The target was Immunity protein 50 from Actinomycetes, possibly a single domain of it.

Target sequence: MADYWDLPGLAEVYFEDSWVLDVIAQPGRVGLDMDIVLRESHPDYRPPAPGEQYCYRRGRLIFAQVRSLSWQDQGAPPATDASGDHDYGSIDEFEVEEGNFTLTGDFGTVRLTSAAPQIVWAPTAGS

Starting nanobody, numbered sequentially rather than by an antibody scheme: EVQLVESGGGLVQAGGSLRLSCAASGSILSTHKTRWYRQAPGKQRELVASITRRGRLTYVDSVKGRFTISRDNAENTLYLQMNSLKPEDTAVYYCWDVDLDGGPNEYWGQGTQVTVSS

Here is the predicted structure of the unmutated complex.
């Protein structure tokens, strides 16, 4: 029994206020495209931009070596903002039990067995 | 300083009901992720029910339809209504709270014993 902030590299992010933009399931791999909240302890932390509550960074949360996948309520429609942009809210629960992961949010419930997840950050502007 | 105090445990016959309470001080439960856990003798502590920060309720399958988690914002108190109790529900029940905004700061209560006799 553990929470995601006990996993390597995830103590400095805050998934409960991050945005899930898409969930992509492929053989052996599940990725969540996200706008991820960085905590102040994160080395790339910056004060929030004007009009934003948190410091956000685009990235993908990736589960590799996926050996099993169950996705309840798959196909739930996303929320759409006034600009037509879609999101699936936050990751409301992220349960961790020895290679077994359960993620719950507006995207449904994703249960999987895999390697520990990693974040792949989007390139920053000006690179 | 955060303190969580559970109450409402006891001995009850199978099929009976109990209502557990967790009073919080130094923490504001209405904006936090909160959970009930339980630990039976010789077993690992397990999640029973959760209220997420956004208000989503989750339950372990073995208690769905029998247990209800709720929160009273005015009294800053978390509840667990336990109906149709079974001997396998016998455990120490723990309240858990996390403040996520400044970093995950987790707090545990001392636990309350629930014993369900056949």
């Amino acid at each position: 029994m553990a929470d995601y902030w006990d996993l390597p590299g995830l103590a400095e992010v805050y998934f409960e206020d991050s945005w899930v933009l898409d969930v992509i399931a492929q053989p052996g791999r599940v990725g969540l495209d996200m706008d991820i909240v960085l905590r102040e302890s994160h080395p790339d932390y910056r004060p929030p931009a004007p009009g934003e509550q948190y410091c956000y960074r685009r990235g993908r949360l990736i589960f590799a070596q996926v050996r099993s996948l169950s996705w309840q309520d798959q196909g739930a429609p996303p929320a759409t903002d006034a600009s037509g942009d879609h999101d699936y809210g936050s990751i409301d629960e992220f349960e961790v039990e020895e290679g077994n992961f359960t993620l719950t949010g507006d995207f449904g419930t994703v249960r999987l067995t895999s390697a520990a997840p990693q974040i792949v950050w989007a390139p920053t502007a000006g690179s | 300083e955060v303190q969580l105090v559970e109450s409402g445990g006891g001995l009850v016959q199978a099929g009976g009901s109990l209502r557990l309470s967790c009073a919080a001080s130094g923490s504001i439960l209405s904006t936090h992720k909160t959970r009930w856990y339980r630990q039976a003798p010789g077993k690992q502590r397990e999640l029973v029910a959760s209220i997420t920060r956004r208000g989503r309720l989750t339950y372990v399958d073995s208690v769905k339809g029998r247990f209800t988690i709720s929160r009273d914002n005015a009294e800053n108190t978390l509840y667990l209504q336990m109906n149709s109790l079974k001997p396998e529900d016998t455990a120490v029940y723990y309240c858990w709270d996390v403040d996520l905004d400044g970093g995950p700061n987790e707090y545990w209560g001392q636990g309350t014993q629930v014993t369900v006799s056949s």

All structures and binding effects described here were computed, and none was measured.

Round 1 tried T52I+L100Y on the starting nanobody, the initial baseline. Should the pair be adopted, the prediction ran, the target would be held far more weakly. The binder's T52, in CDR2, had rested against the target's D92. Its L100, in CDR3, had lain against the target's W5, Y14 and E16, with a backbone hydrogen bond to R39. The variant could not be placed reliably, so there were no new contacts to inspect. Either substitution could have been responsible, and both were dropped.

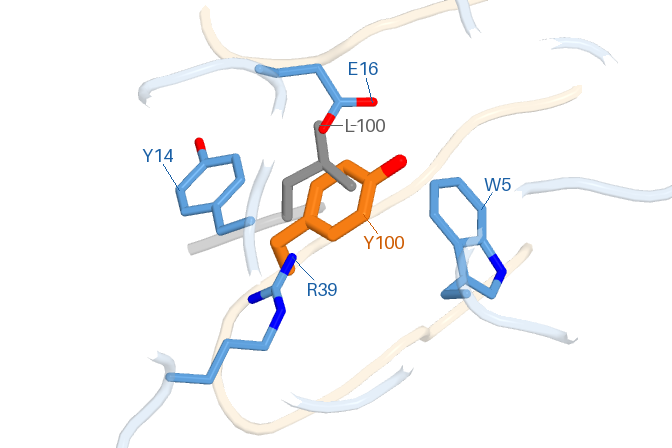
L100Y overlaid on the earlier design's pose near the target's W5, Y14, E16 and R39, with the old side chain gray, the new one orange and target residues blue. Dashes in these pictures mark polar contacts in a single prediction; a bond that most other predictions lack is treated as absent in the text.

Round 2 tested R35K+T58M. Frankly, this mutant looked like a long step backward in predicted binding. The binder's R35, in CDR1, had formed salt bridges with the target's D3 and E93, while T58 in CDR2 had no consistent partner. No dependable binding arrangement emerged. Lysine keeps the charge but lacks arginine's broad guanidinium group and might have failed to span both acids, although the methionine could also have done harm. The baseline stood.

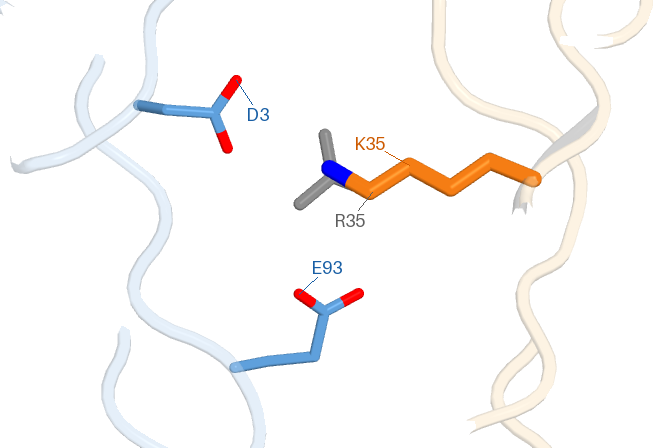
R35K superimposed on the earlier pose, beside the target's D3 and E93.

In round 3, with R56T+L100E installed, the nanobody was expected to prove a much inferior binder. Its R56, in CDR2, had made salt bridges with the target's D92 and D106 and leaned on G105. Threonine removed that positive charge, while glutamate at binder position 100 would have put a negative one near the target's E16. Both were plausible liabilities, but the model gave no trustworthy complex in which to separate them. Neither was kept.

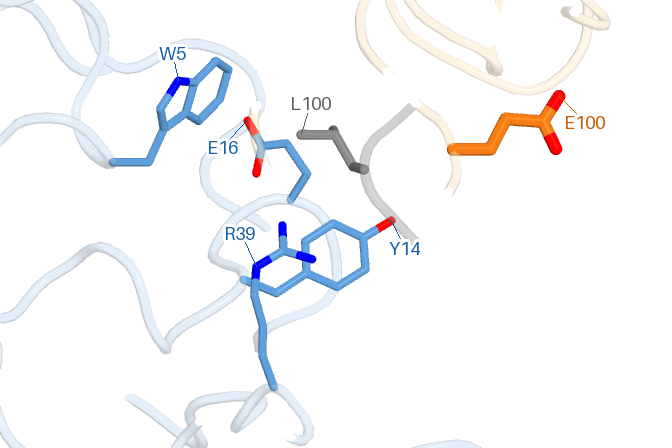
L100E placed on the earlier pose among the target's W5, Y14, E16 and R39.

Once R56K+G102S was introduced in round 4, the nanobody became a tighter binder in the model. Its K56 still lay against the target's D92 and paired with D106, but lacked arginine's salt bridge to D92. In CDR3, S102 only grazed the target's R39, as glycine had. Elsewhere, the binder's R53 gained a hydrogen bond to the target's Y54, and the binder's D101 lost both a hydrogen bond to Y14 and an unfavorable approach to D17. These mixed changes did not clearly explain the gain. The pair entered the baseline.

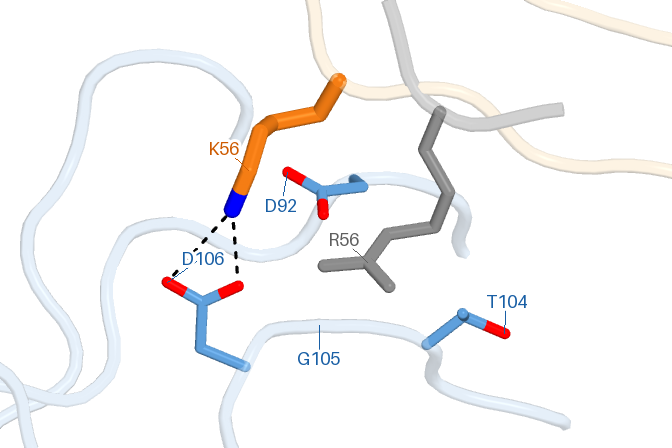
R56K with the target's D92, T104, G105 and D106.

Round 5 combined R35K+K56E, and the predicted interaction with the target suffered badly. The binder's R35 had bridged the target's D3 and E93, and its K56 had paired with D106. No credible pose remained. Glutamate at position 56 would have faced the target's D92 and D106 with a like charge, making repulsion a reasonable guess, but the effect of R35K was again entangled with another substitution. The baseline was unchanged.

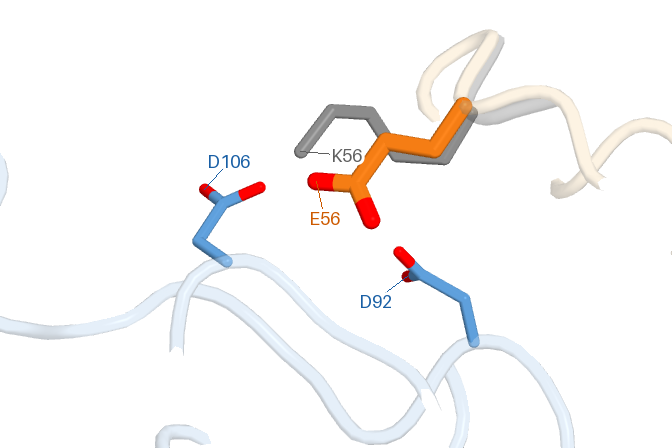
K56E overlaid on the earlier pose, next to the target's D92 and D106.

Round 6 made the single substitution S50K in CDR2. Were it adopted, the target was predicted to be held more weakly. The binder's serine had hydrogen-bonded to the target's E93, and lysine formed salt bridges with E93 and E95. However, the binder's T52 shifted from the target's D92 to E93, its K56 lost the bridge to D106, and its R53 lost the bond to Y54. The longer side chain apparently won its charge pairs at the expense of its neighbors' fit. Serine stayed.

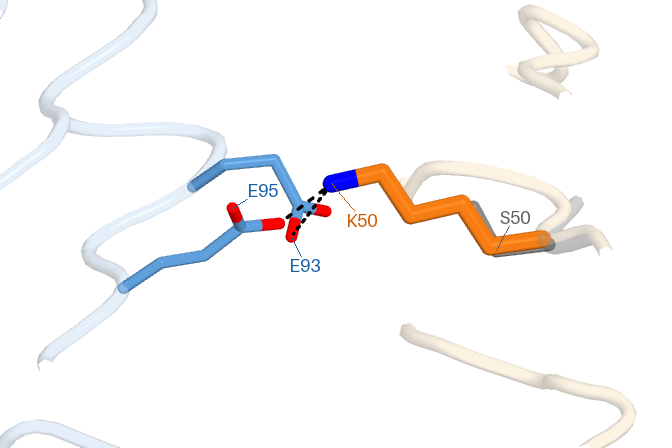
S50K with the target's E93 and E95, the old binder superimposed on the new pose.

Round 7 brought R54N+L100W, a mutant that, honestly, looked like a wash in the computation. The binder's R54, in CDR2, had made a salt bridge with the target's D17 and hydrogen bonds to its backbone and to S90, whereas asparagine merely brushed D17. Tryptophan at binder position 100 kept the target's W5, Y14 and the backbone bond to R39, gave up E16, and added contact with Y4 and R39. A gain in CDR3 may have offset a loss in CDR2, though neither was tested alone. The pair was not retained.

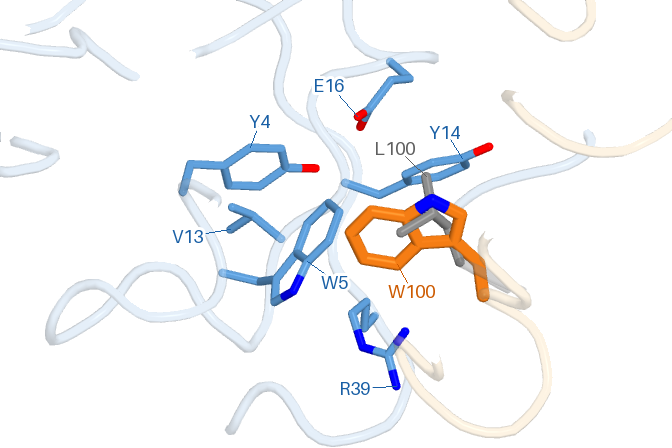
L100W amid the target's Y4, W5, V13, Y14, E16 and R39.

With K56R installed in round 8, the nanobody was predicted to be a roughly equivalent binder. The restored arginine bridged both D92 and D106 on the target, where lysine had bridged only D106, and hydrogen-bonded to the backbone of G105. The binder's D101 also returned to the target's Y14 and D17. Either basic residue therefore seemed to serve, which hinted that G102S had contributed in round 4 despite its scant contact. The baseline kept lysine.

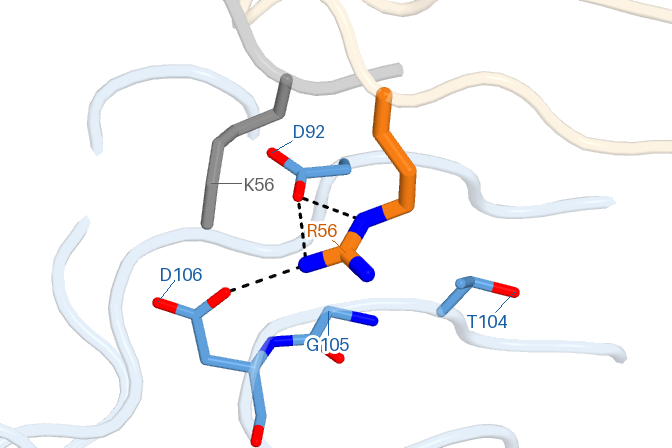
K56R alongside the target's D92, T104, G105 and D106.

In round 9, once T31I+R53N was introduced, modelled binding became tighter. Binder position 31, in CDR1, had no lasting target contact as either residue. The binder's R53, in CDR2, had formed a salt bridge with the target's D17 and hydrogen bonds to the target's Q53 and Y54, while asparagine made just a hydrogen bond to D17. The binder's S50 also settled against the target's E93. The contacts offered no clear reason for the improvement, and neither substitution could claim it alone. Both were carried forward.

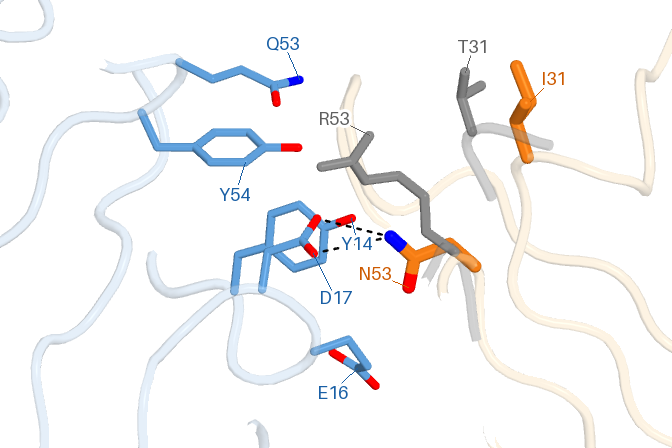
R53N and T31I, shown with the target's Y14, E16, D17, Q53 and Y54.

Round 10 paired R35Y+D101E, and the computed interaction between target and variant suffered severely. Tyrosine could not reproduce the salt bridges from the binder's R35 to the target's D3 and E93. The binder's D101, in CDR3, had by then been hydrogen-bonded to the target's Y54, a bond that a longer side chain might have disturbed. With no reliable complex to examine, the blame could not be divided, and both were discarded.

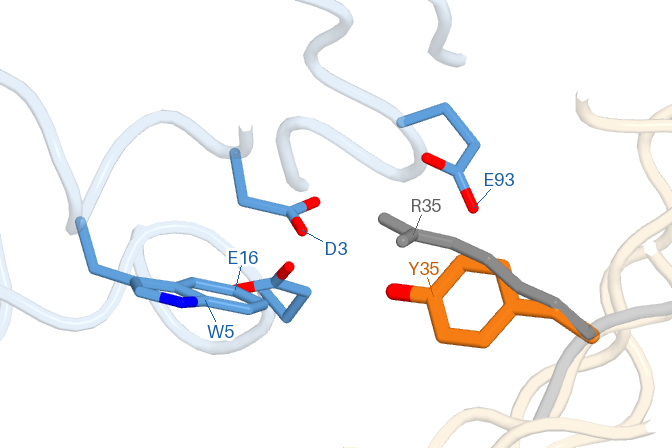
R35Y set on the earlier pose with the target's D3, W5, E16 and E93.

Round 11 tested R35N by itself. Should it be adopted, the model indicated, the hold on the target would be far weaker. Asparagine is short and neutral, and presumably could not replace the binder's arginine between the target's D3 and E93. No convincing pose was found. Here a change at position 35 alone was enough to undo the predicted complex, which made the lysine and tyrosine of earlier rounds more suspect. Arginine remained.

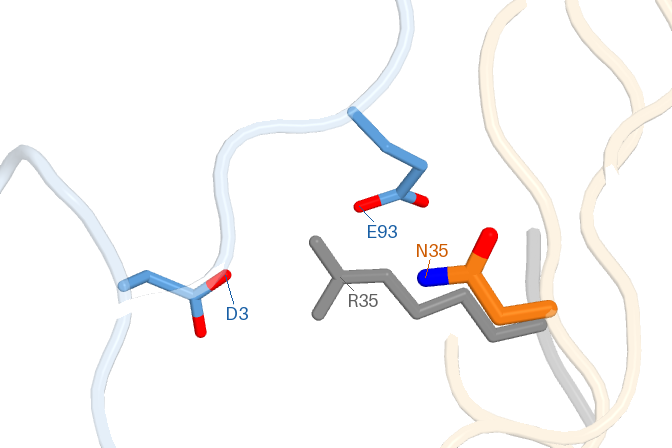
R35N overlaid on the earlier pose near the target's D3 and E93.

Round 12 made two CDR3 substitutions, L100D+G103Q, and in the prediction the mutant looked like a step backward. The binder's D100 touched and hydrogen-bonded to the target's Y14 and kept the backbone bond to R39, but lost leucine's contacts with W5 and E16. The binder's Q103 bonded to the target's S41, where glycine had only skimmed R39, and its D101 and P104 gained contacts with R39. The new contacts may not have repaid the lost nonpolar cover over W5, although glutamine could have carried its own cost. The baseline stayed.

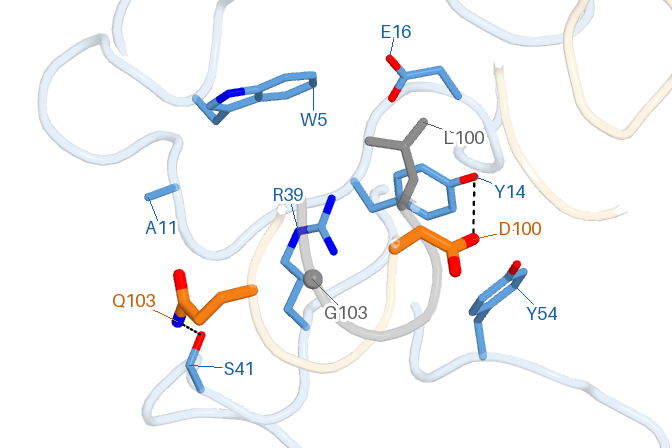
L100D and G103Q with the target's W5, A11, Y14, E16, R39, S41 and Y54.

With E106F installed in round 13, the nanobody was forecast to be a far inferior binder. Its E106, in CDR3, had sat close to the like-charged D3 of the target, but had also rested on W5 and hydrogen-bonded to it. The variant had no well-defined placement. Phenylalanine removed the repulsion, yet losing the hydrogen bond, or adding a bulky ring, evidently mattered more. Glutamate was retained.

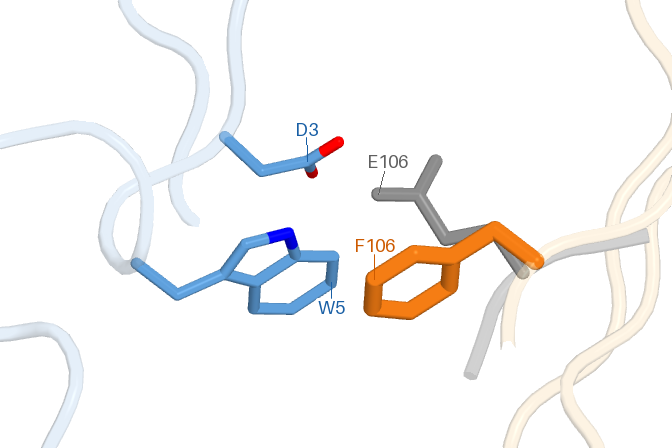
E106F superimposed on the earlier pose by the target's D3 and W5.

Once L100E was introduced alone in round 14, predicted binding became much weaker. The binder's leucine had covered the target's W5, Y14 and E16, and with glutamate the complex could not be modelled dependably. A carboxylate probably suited neither the aromatic rings nor the neighboring acid. The aspartate variant of round 12 had fared less badly, perhaps because of its shorter reach or its accompanying substitution. Leucine stayed in the baseline.

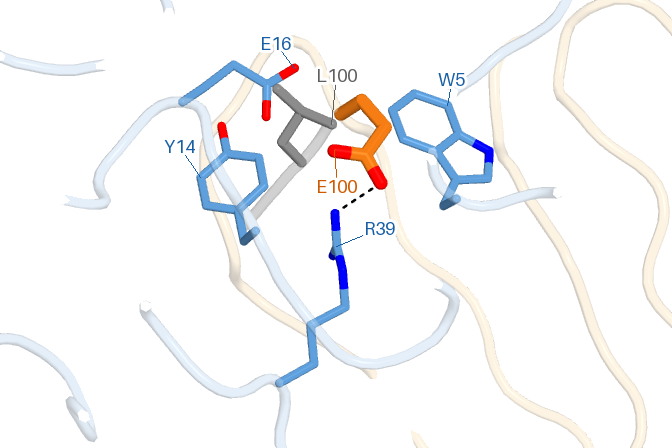
L100E on the earlier pose, with the target's W5, Y14, E16 and R39.

Round 15 tried L100F, and the modelled interaction with the target benefited. The binder's phenylalanine touched the same target residues as leucine, W5, Y14 and E16, and preserved the backbone bond to R39. The gain presumably came from fit, with a flat nonpolar ring meeting the aromatic patch more fully. Tyrosine's poor showing in round 1 could then have reflected its hydroxyl or the accompanying T52I. F100 joined the baseline.

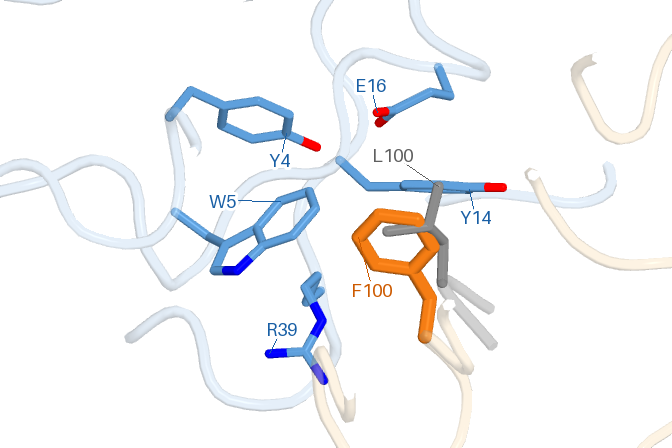
L100F among the target's Y4, W5, Y14, E16 and R39.

Round 16 examined T58S. Were it adopted, the target was expected to be held far more weakly. The binder's T58, without a regular partner at the outset, now nestled against the target's E93 and T104, and serine hardly reached either. Threonine's methyl group probably filled a small space there or steadied CDR2, although the contacts only partly explained so large an effect. Threonine was kept.

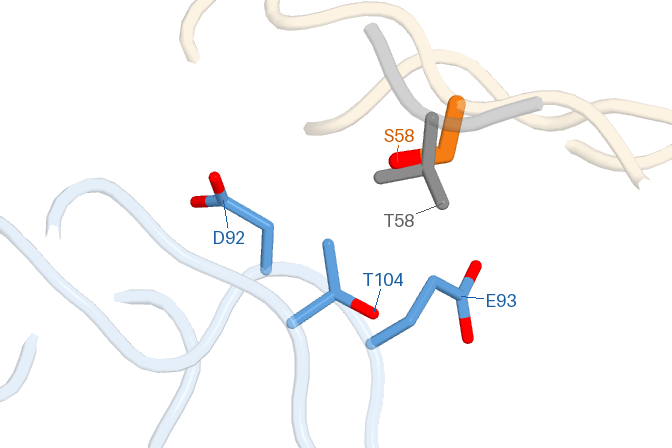
T58S beside the target's D92, E93 and T104.

Round 17 combined R35Y+F100K, and this mutant, frankly, looked like a major setback in predicted affinity. It removed both the binder's arginine that had bridged the target's D3 and E93 and the ring that had covered W5 and Y14. No reliable pose resulted. Since every variant lacking R35 had fared this way, lysine at position 100 could not be judged separately. The baseline was left as it was.

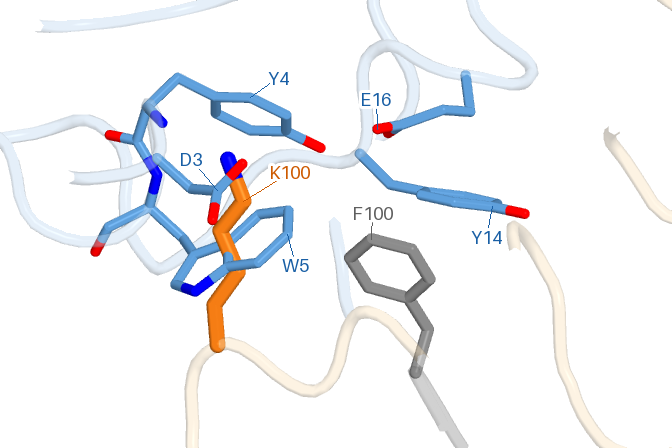
F100K overlaid on the earlier pose with the target's D3, Y4, W5, Y14 and E16.

The best design was thus the baseline from round 15, carrying T31I+R53N+R56K+L100F+G102S. It was predicted to bind far better than the starting nanobody, and its interface was modelled with confidence.

Final sequence: EVQLVESGGGLVQAGGSLRLSCAASGSILSIHKTRWYRQAPGKQRELVASITNRGKLTYVDSVKGRFTISRDNAENTLYLQMNSLKPEDTAVYYCWDVDFDSGPNEYWGQGTQVTVSS

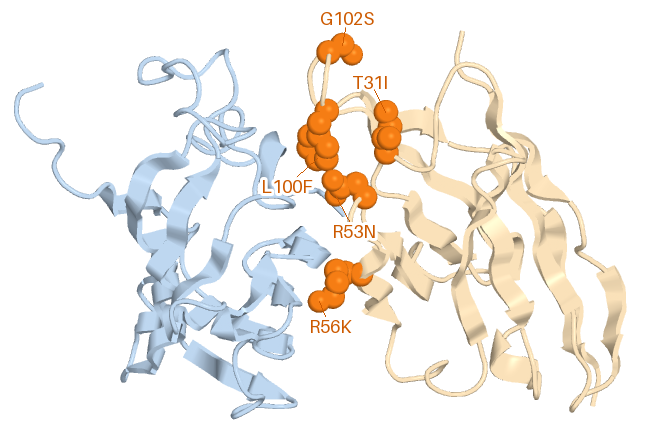
The whole final complex, with the target pale blue, the binder pale orange and side chains that differ from the start as orange spheres.

The predictions favored a binder that met this target's acids with well-placed positive charges. Foremost was the binder's R35, bridging the target's D3 and E93. Lysine or arginine served at binder position 56, facing D92 and D106. The binder's K33, never varied, paired with the target's E16 and E93, while its R54 and neutral N53 engaged D17. In CDR2, the models preferred a small serine at 50 and threonine at 58, both against the target's E93.

The predictions also favored nonpolar cover for the target's W5 and Y14, best supplied by phenylalanine at binder position 100. The binder's W96, V98 and P104 surrounded W5, and its E106 added a hydrogen bond. What the models argued against was replacing the binder's R35, placing an acid at 100, trading E106 for a hydrophobic ring, trimming T58, or forcing a long basic side chain into position 50 for the sake of extra salt bridges.